# Reading a nanobody interface with YtcD, mutation by mutation

The target was the putative bacterial HTH-type transcriptional regulator YtcD: MSKKILKKSRESYERLEQVIGCKWSVSVLEAIRMGINRPGALERSIEGISAKILSERLRKLTAYGLLDKHAFAEVPPRTEYVLTKTGESLVEIISRIQELDKEIHEAQ

The starting binder was a nanobody of 121 residues: DVQLVESGGGLVQAGGSLRLSCAASGFTFSDYAMYWGRQAPGKGREWVSDIYRAGWLTAYASSVKGRFTISRDNAKNTLYLQMNNLKPEDTALYYCAKISATGQGMPIASWGQGTQVTVSS

Computed backbone of the complex, before any changes:
């Protein structure tokens, strides 16, 4: 009983860790929160990220349910990403973690 | 055409309060994150606060956190900034902004003409 509960809790944390622990994943989420929601604009706005890494991060974040991808059939084609409700919640949690980190640093 | 019209500025004594409004038209307001910025005389533009599409995810500059509250009413296409406990250093032209992502580098901002807030000591 308790071993199964601990394993289930750890698996949920591990999945989220895989998402937010990847380099650039938080940067992508925060940029999309800011309204920078097209792949080209994201690549130029996030210092050091490559097009390949950005594409992988967008796919992963979408697959985890943190982003919705909207493809518009216009000329030229336009793709935009927005935070899902879950993505909004995660960004808020990340912001609070960052505030806590500041408090820890300032206490030292 | 995107139009953003700020109002609610004025002259207020330190410690006072003001509520700014930004009326938006020419785009689907509920689809965009919105911003308040300010520009004091002789200084560059400073980010003040932003709010995501549904209105619950917000962020603030450290200089205003706890004193200012951003909100939006998507049914009225209006963005708000409640400013409490105002200080002389809050004196600035306040403007709202919408950022439209582009494929050409820095996102293009659309912003209004601004509303003047003057806080006397």

Residues are numbered sequentially along each chain, with no antibody numbering scheme. All structures and binding changes came from computational modelling, and none was measured.

In the starting complex, the binder's CDR2 lay against a largely helical surface that included target R33, E88, V91 and E92. CDR1 met target M34, and CDR3 reached target I36, R38 and R44. Each step mutated the running best, initially the starting binder, and was compared with it.

## Step 1: L57->N

The sequence containing L57->N was predicted to bind far more loosely. In CDR2, the leucine had rested against target R33, E88, V91 and E92, whereas the variant could not be placed reliably. Valine and the carbon stems of charged side chains offer a nonpolar surface, which a polar amide probably suited poorly. L57 was retained.

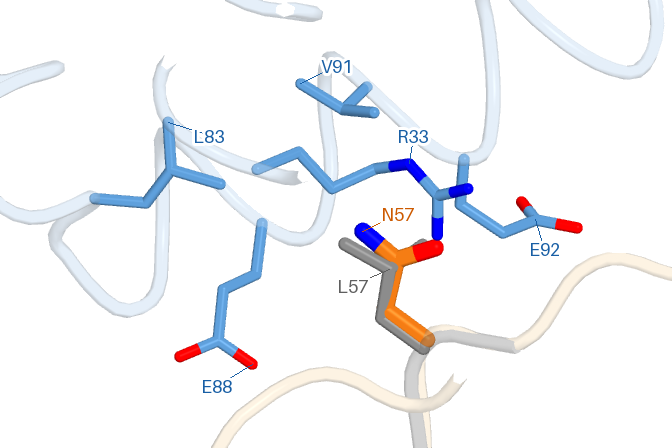
Binder L57->N is overlaid on the earlier pose, with the old side chain gray, the new one orange, and target R33, L83, E88, V91 and E92 blue. The close-ups each come from a single predicted structure, whose polar contacts are dashed; some don't hold up in repeat predictions, and the text doesn't count them.

## Step 2: Y35->N and R53->G

Together, Y35->N and R53->G greatly weakened predicted binding. Y35 in CDR1 had touched target M34 and hydrogen-bonded to its backbone, while R53 in CDR2 had leaned on target V82. The smaller residues yielded no dependable complex. Lost packing was a plausible cause, but neither mutation was isolated, and both were dropped.

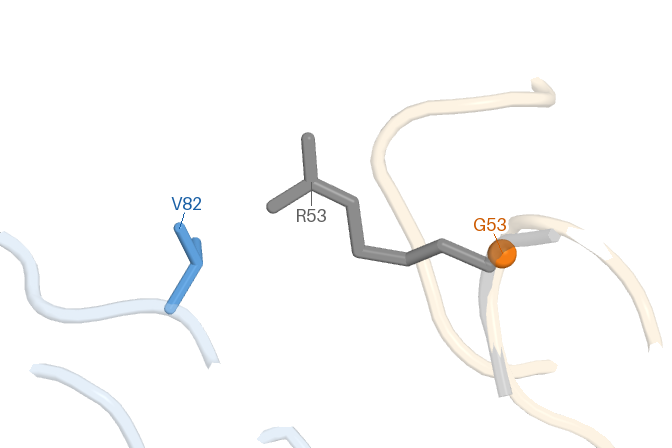
Binder R53->G is overlaid on the earlier pose beside target V82.

## Step 3: Y52->L and T102->W

Y52->L with T102->W made modelled binding much weaker. Y52 in CDR2 had nestled among target R33, L83 and E88, hydrogen-bonding to the L83 backbone, while T102 in CDR3 had only grazed target A41 and R44. The variant's placement was uncertain. Losing the tyrosine or adding a bulky indole could have been responsible, and neither change was kept.

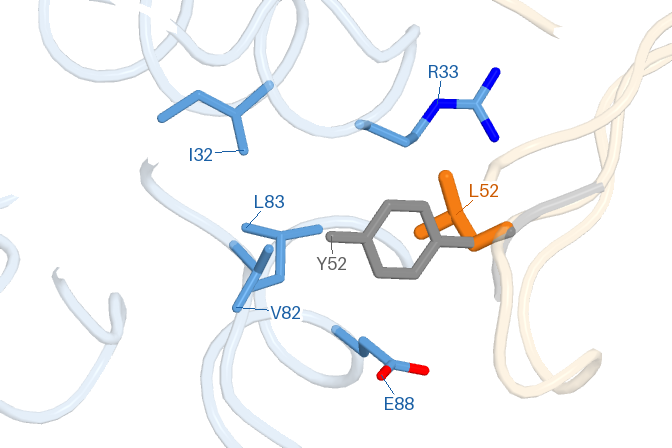
Binder Y52->L is overlaid on the earlier pose near target R33, L83 and E88.

## Step 4: A33->F

For A33->F, the computed change in binding was a large decrease. This CDR1 alanine had lightly brushed target R33 and M34, and no convincing complex emerged with phenylalanine. There may have been too little room for a ring, so light contact did not necessarily mean empty space. The alanine stayed.

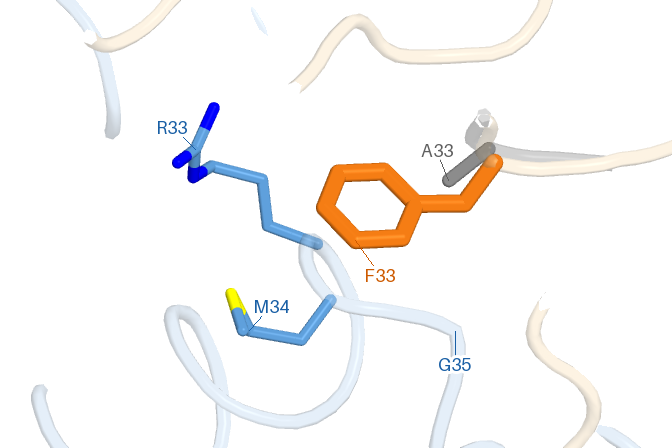
Binder A33->F is overlaid on the earlier pose beside target R33, M34 and G35.

## Step 5: A54->S

Relative to the running best, A54->S was predicted to benefit binding. The CDR2 alanine had scarcely reached target E88, but serine formed a hydrogen bond with it. A hydroxyl is a good donor to a carboxylate and adds little bulk, which probably explained the gain. This variant became the running best.

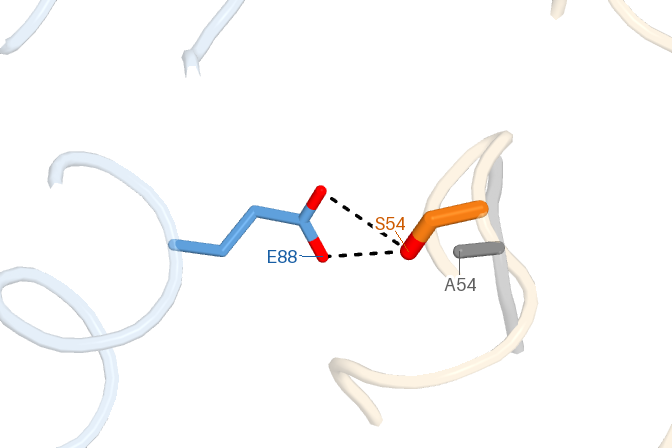
Binder A54->S is shown with target E88.

## Step 6: Y35->W and G105->L

Predicted binding after Y35->W and G105->L was worse than that of the running best. In CDR1, tryptophan still touched target M34 but lacked the tyrosine's hydrogen bond to its backbone. In CDR3, the G105 backbone had bonded to target R44, whereas leucine made no lasting contact. Binder W56 also lost contact with target E92. Any of these losses might have contributed, and the pair was discarded.

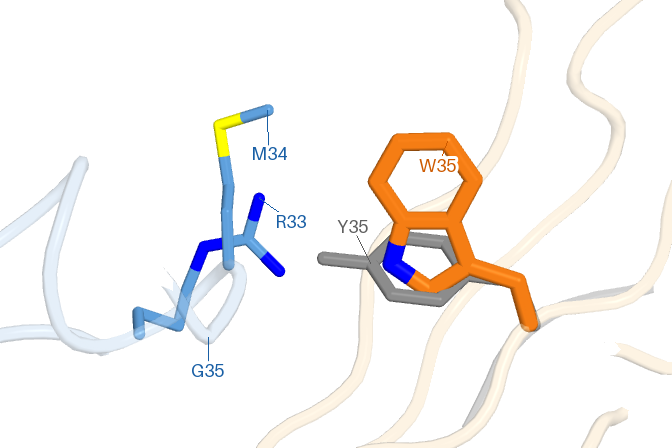
Binder Y35->W is shown with target R33, M34 and G35.

## Step 7: A101->D and P107->A

The sequence containing A101->D and P107->A was predicted to bind much more loosely. In CDR3, A101 had lain against target R38 and hydrogen-bonded to it through the backbone, while P107 had touched target I36. Although aspartate can pair with arginine, the variant had no trustworthy placement. The two effects could not be separated, and neither mutation was kept.

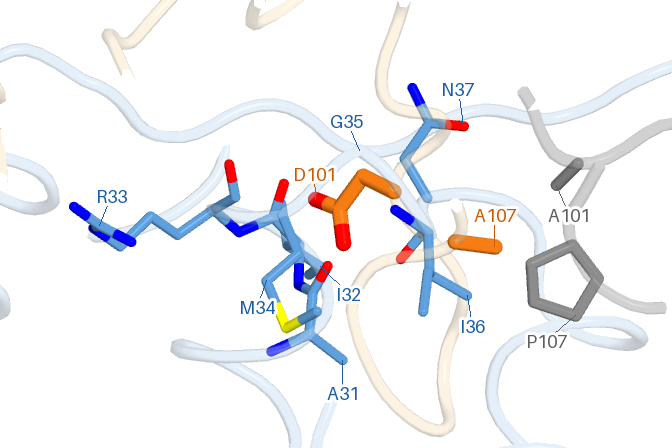
Binder A101->D and P107->A are overlaid on the earlier pose beside target A31 through N37.

## Step 8: P107->V

P107->V in the binder sharply weakened predicted binding. The proline had rested on target I36, and the valine variant could not be positioned with confidence. Both side chains are nonpolar, so the contacts did not explain the result, although proline's rigidity may have supported CDR3 in this sequence. The running best was unchanged.

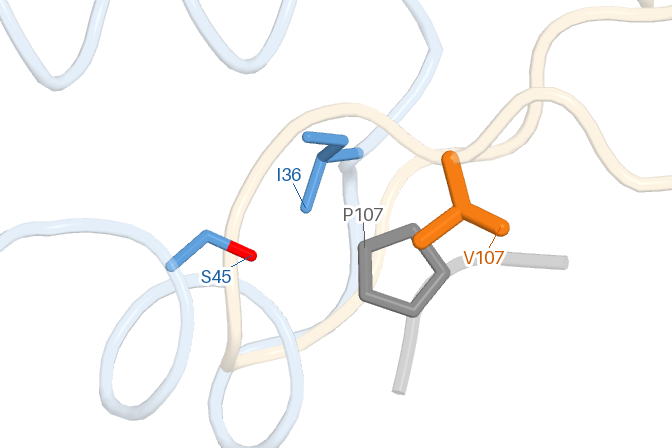
Binder P107->V is overlaid on the earlier pose near target I36 and S45.

## Step 9: W56->R and A109->F

W56->R with A109->F made modelled binding stronger. In CDR2, tryptophan had covered target E88, S89 and E92, whereas arginine lay along target K85 and formed a salt bridge with E88. Position 109 in CDR3 had no persistent target contact before or after. Charge pairing was a plausible explanation, but an indirect effect of F109 could not be excluded. Both mutations joined S54 in the running best.

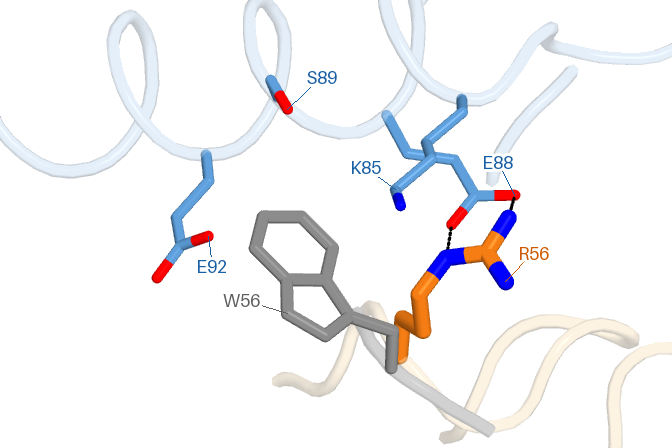
Binder W56->R is shown with target K85, E88, S89 and E92.

## Step 10: L57->N and G103->K

For L57->N with G103->K, computed binding fell steeply. L57 had still been seated against target R33, E88, V91 and E92, while G103 in CDR3 had no regular partner. No reliable complex resulted. Step 1 suggested that the asparagine could account for this, leaving the lysine's effect unknown. Both were dropped.

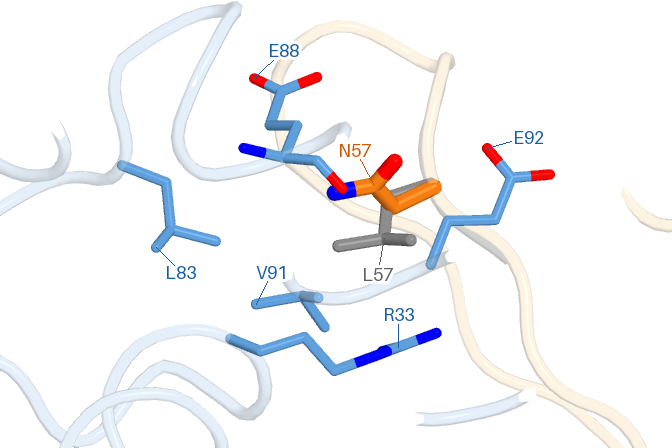
Binder L57->N is overlaid on the earlier pose among target R33, E88, V91 and E92.

## Step 11: D50->F and L57->D

D50->F and L57->D were predicted to be highly detrimental together. In CDR2, D50 had formed a salt bridge with target R33, and L57 had covered the adjoining patch around target V91. The variant's binding geometry was unresolved. Removing a paired charge and placing a carboxylate near target E88 and E92 could each have been costly. Neither was retained.

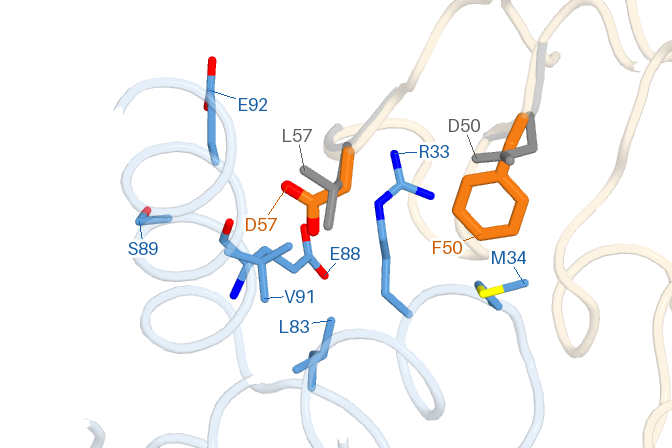
Binder D50->F and L57->D are overlaid on the earlier pose near target R33, E88, V91 and E92.

## Step 12: P107->V

Predicted binding after P107->V was better than that of the running best. In this background the proline had no steady hold on the target, whereas valine reached target I36. Binder A101 also gained contact with I36, binder R56 settled against target E88, and the binder's G103 backbone bonded to target R44. Binder Y35 lost its hydrogen bond to target M34.

The same mutation had fared very poorly in step 8, before R56 and F109 were present, so its effect apparently depended on the surrounding sequence. V107 was carried forward.

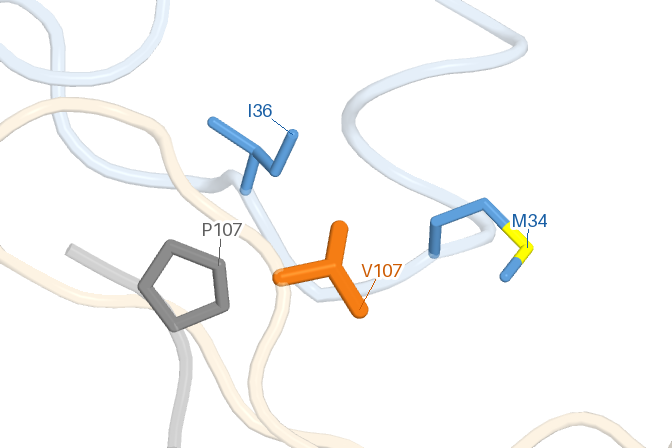
Binder P107->V is shown near target M34 and I36, with the old binder overlaid on the new pose.

## Step 13: V107->I

The sequence containing V107->I was predicted to bind about as tightly as the running best. Isoleucine preserved the contact with target I36 and extended to target M34. The position seemed to accept either branched nonpolar side chain, with no evident benefit from the added contact. V107 stayed.

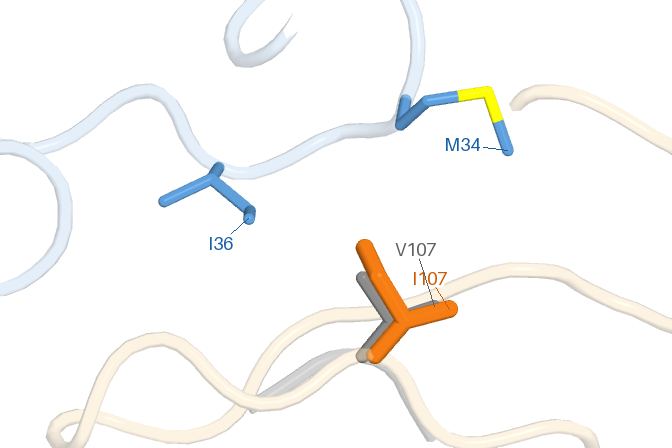
Binder V107->I is shown with target M34 and I36.

## Step 14: G103->E

G103->E in the binder weakened predicted binding. The glycine's backbone hydrogen bond to target R44 disappeared, and glutamate only skimmed target R38 and P76. Binder Q104 bonded to R44 instead and Y35 regained its bond to target M34, but binder R56 and A101 lost their packing against target E88 and I36, respectively. Glycine may have allowed a better-fitting loop shape, and it was retained.

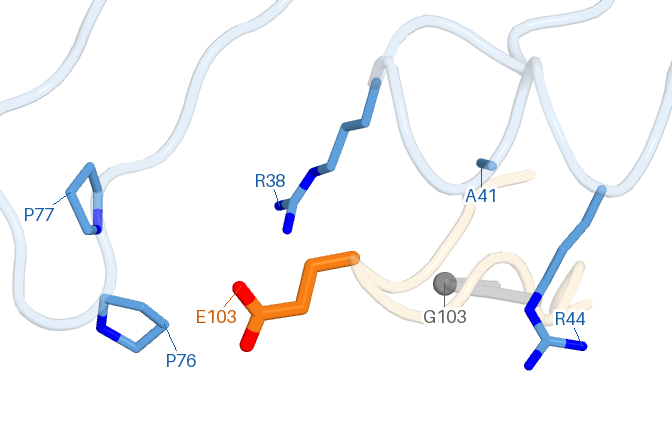
Binder G103->E is shown with target R38, A41, R44, P76 and P77.

## Step 15: L57->F and A101->D

L57->F with A101->D made modelled binding far weaker. Phenylalanine kept the contacts with target R33, V91 and E92 but exchanged E88 for S95. Aspartate left target I36 for a salt bridge with target R38. The binder shifted, and although its Y35 regained the bond to target M34, its G103 and V107 lost their holds on target R44 and I36. The new salt bridge apparently could not offset the disruption, and the pair was rejected.

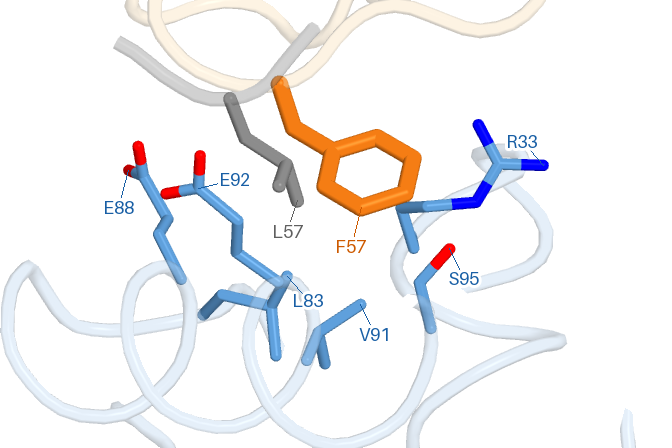
Binder L57->F is shown with target R33, E88, V91, E92 and S95.

## Step 16: G105->E

For G105->E, the computed result was a large decrease in binding. The CDR3 glycine had lightly touched target I36, A41 and S45, while glutamate found no stable partner. The binder moved, losing the packing of R56 on target E88 and of A101 on target I36, along with the bond from G103 to target R44. The loop perhaps needed glycine's small size or flexibility here. G105 stayed.

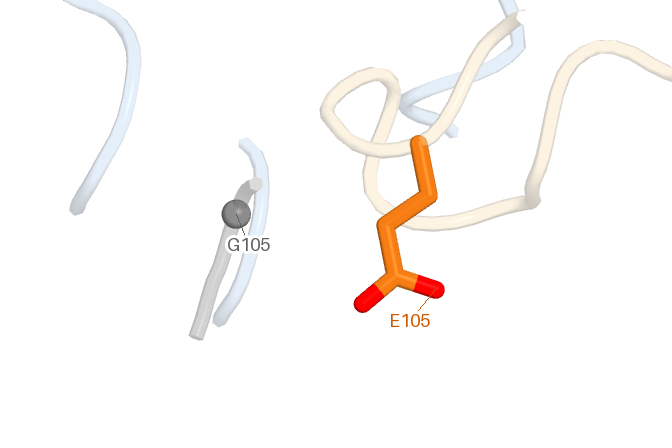
Binder G105->E is shown with the old binder overlaid on the new pose.

## Step 17: Y52->L

Relative to the running best, Y52->L was predicted to be strongly detrimental. The tyrosine had lain against target R33, L83 and E88 and bonded to the L83 backbone, while the leucine variant had no credible placement. Unlike step 3, this step isolated the mutation, suggesting that nonpolar bulk could not replace the ring and its hydroxyl. Y52 was retained.

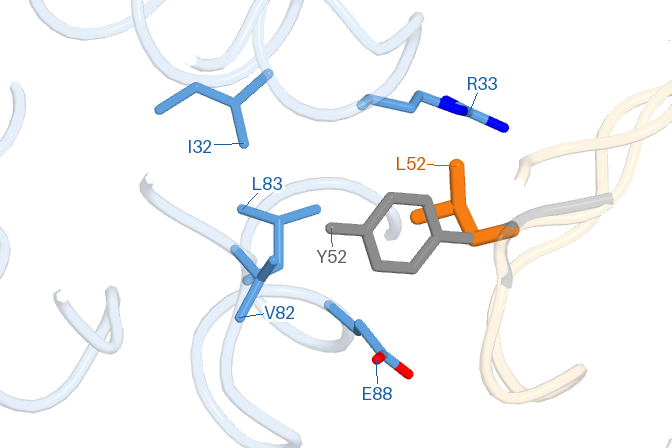
Binder Y52->L is overlaid on the earlier pose beside target I32, R33, V82, L83 and E88.

## The final design and what the target wants

The overall best came from step 12. It carried A54->S, W56->R, P107->V and A109->F, and was predicted to bind far better than the starting binder.

Its sequence was: DVQLVESGGGLVQAGGSLRLSCAASGFTFSDYAMYWGRQAPGKGREWVSDIYRSGRLTAYASSVKGRFTISRDNAKNTLYLQMNNLKPEDTALYYCAKISATGQGMVIFSWGQGTQVTVSS

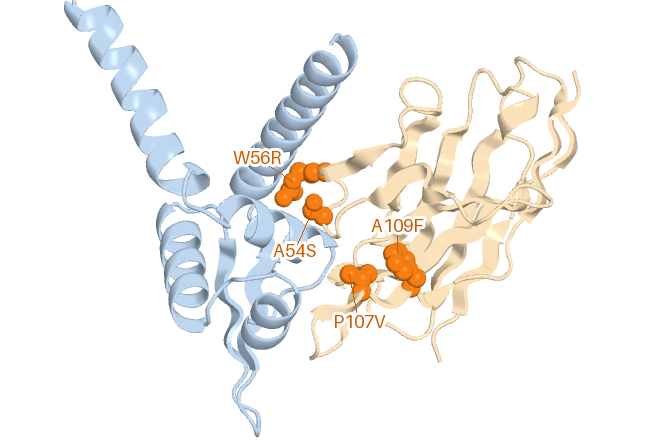
The whole final complex is shown with the target pale blue, the binder pale orange, and the side chains that differ from the start as orange spheres.

The predictions favor an interface built around CDR2, with tyrosine at 52 to reach the target's L83 backbone and leucine at 57 to cover the patch around target V91. They favor polar partners for target E88: serine at 54 and probably arginine at 56, which was tested only alongside F109. Binder D50 and K65 formed salt bridges with target R33 and E99, and binder R53 and I99 touched target V82 and M34, although none was tested alone.

In CDR3, the predictions favor glycine at 103 and 105, with the G103 backbone bonding to target R44. Target I36 appears best served by modest nonpolar side chains: alanine at 101 and, once R56 and F109 are present, valine or isoleucine at 107.

The predictions argue against phenylalanine at binder position 33, leucine at 52, asparagine at 57, and glutamate at 103 or 105. Aspartate or phenylalanine at 57 and aspartate at 101 also look unfavorable, though they appeared only in paired mutations.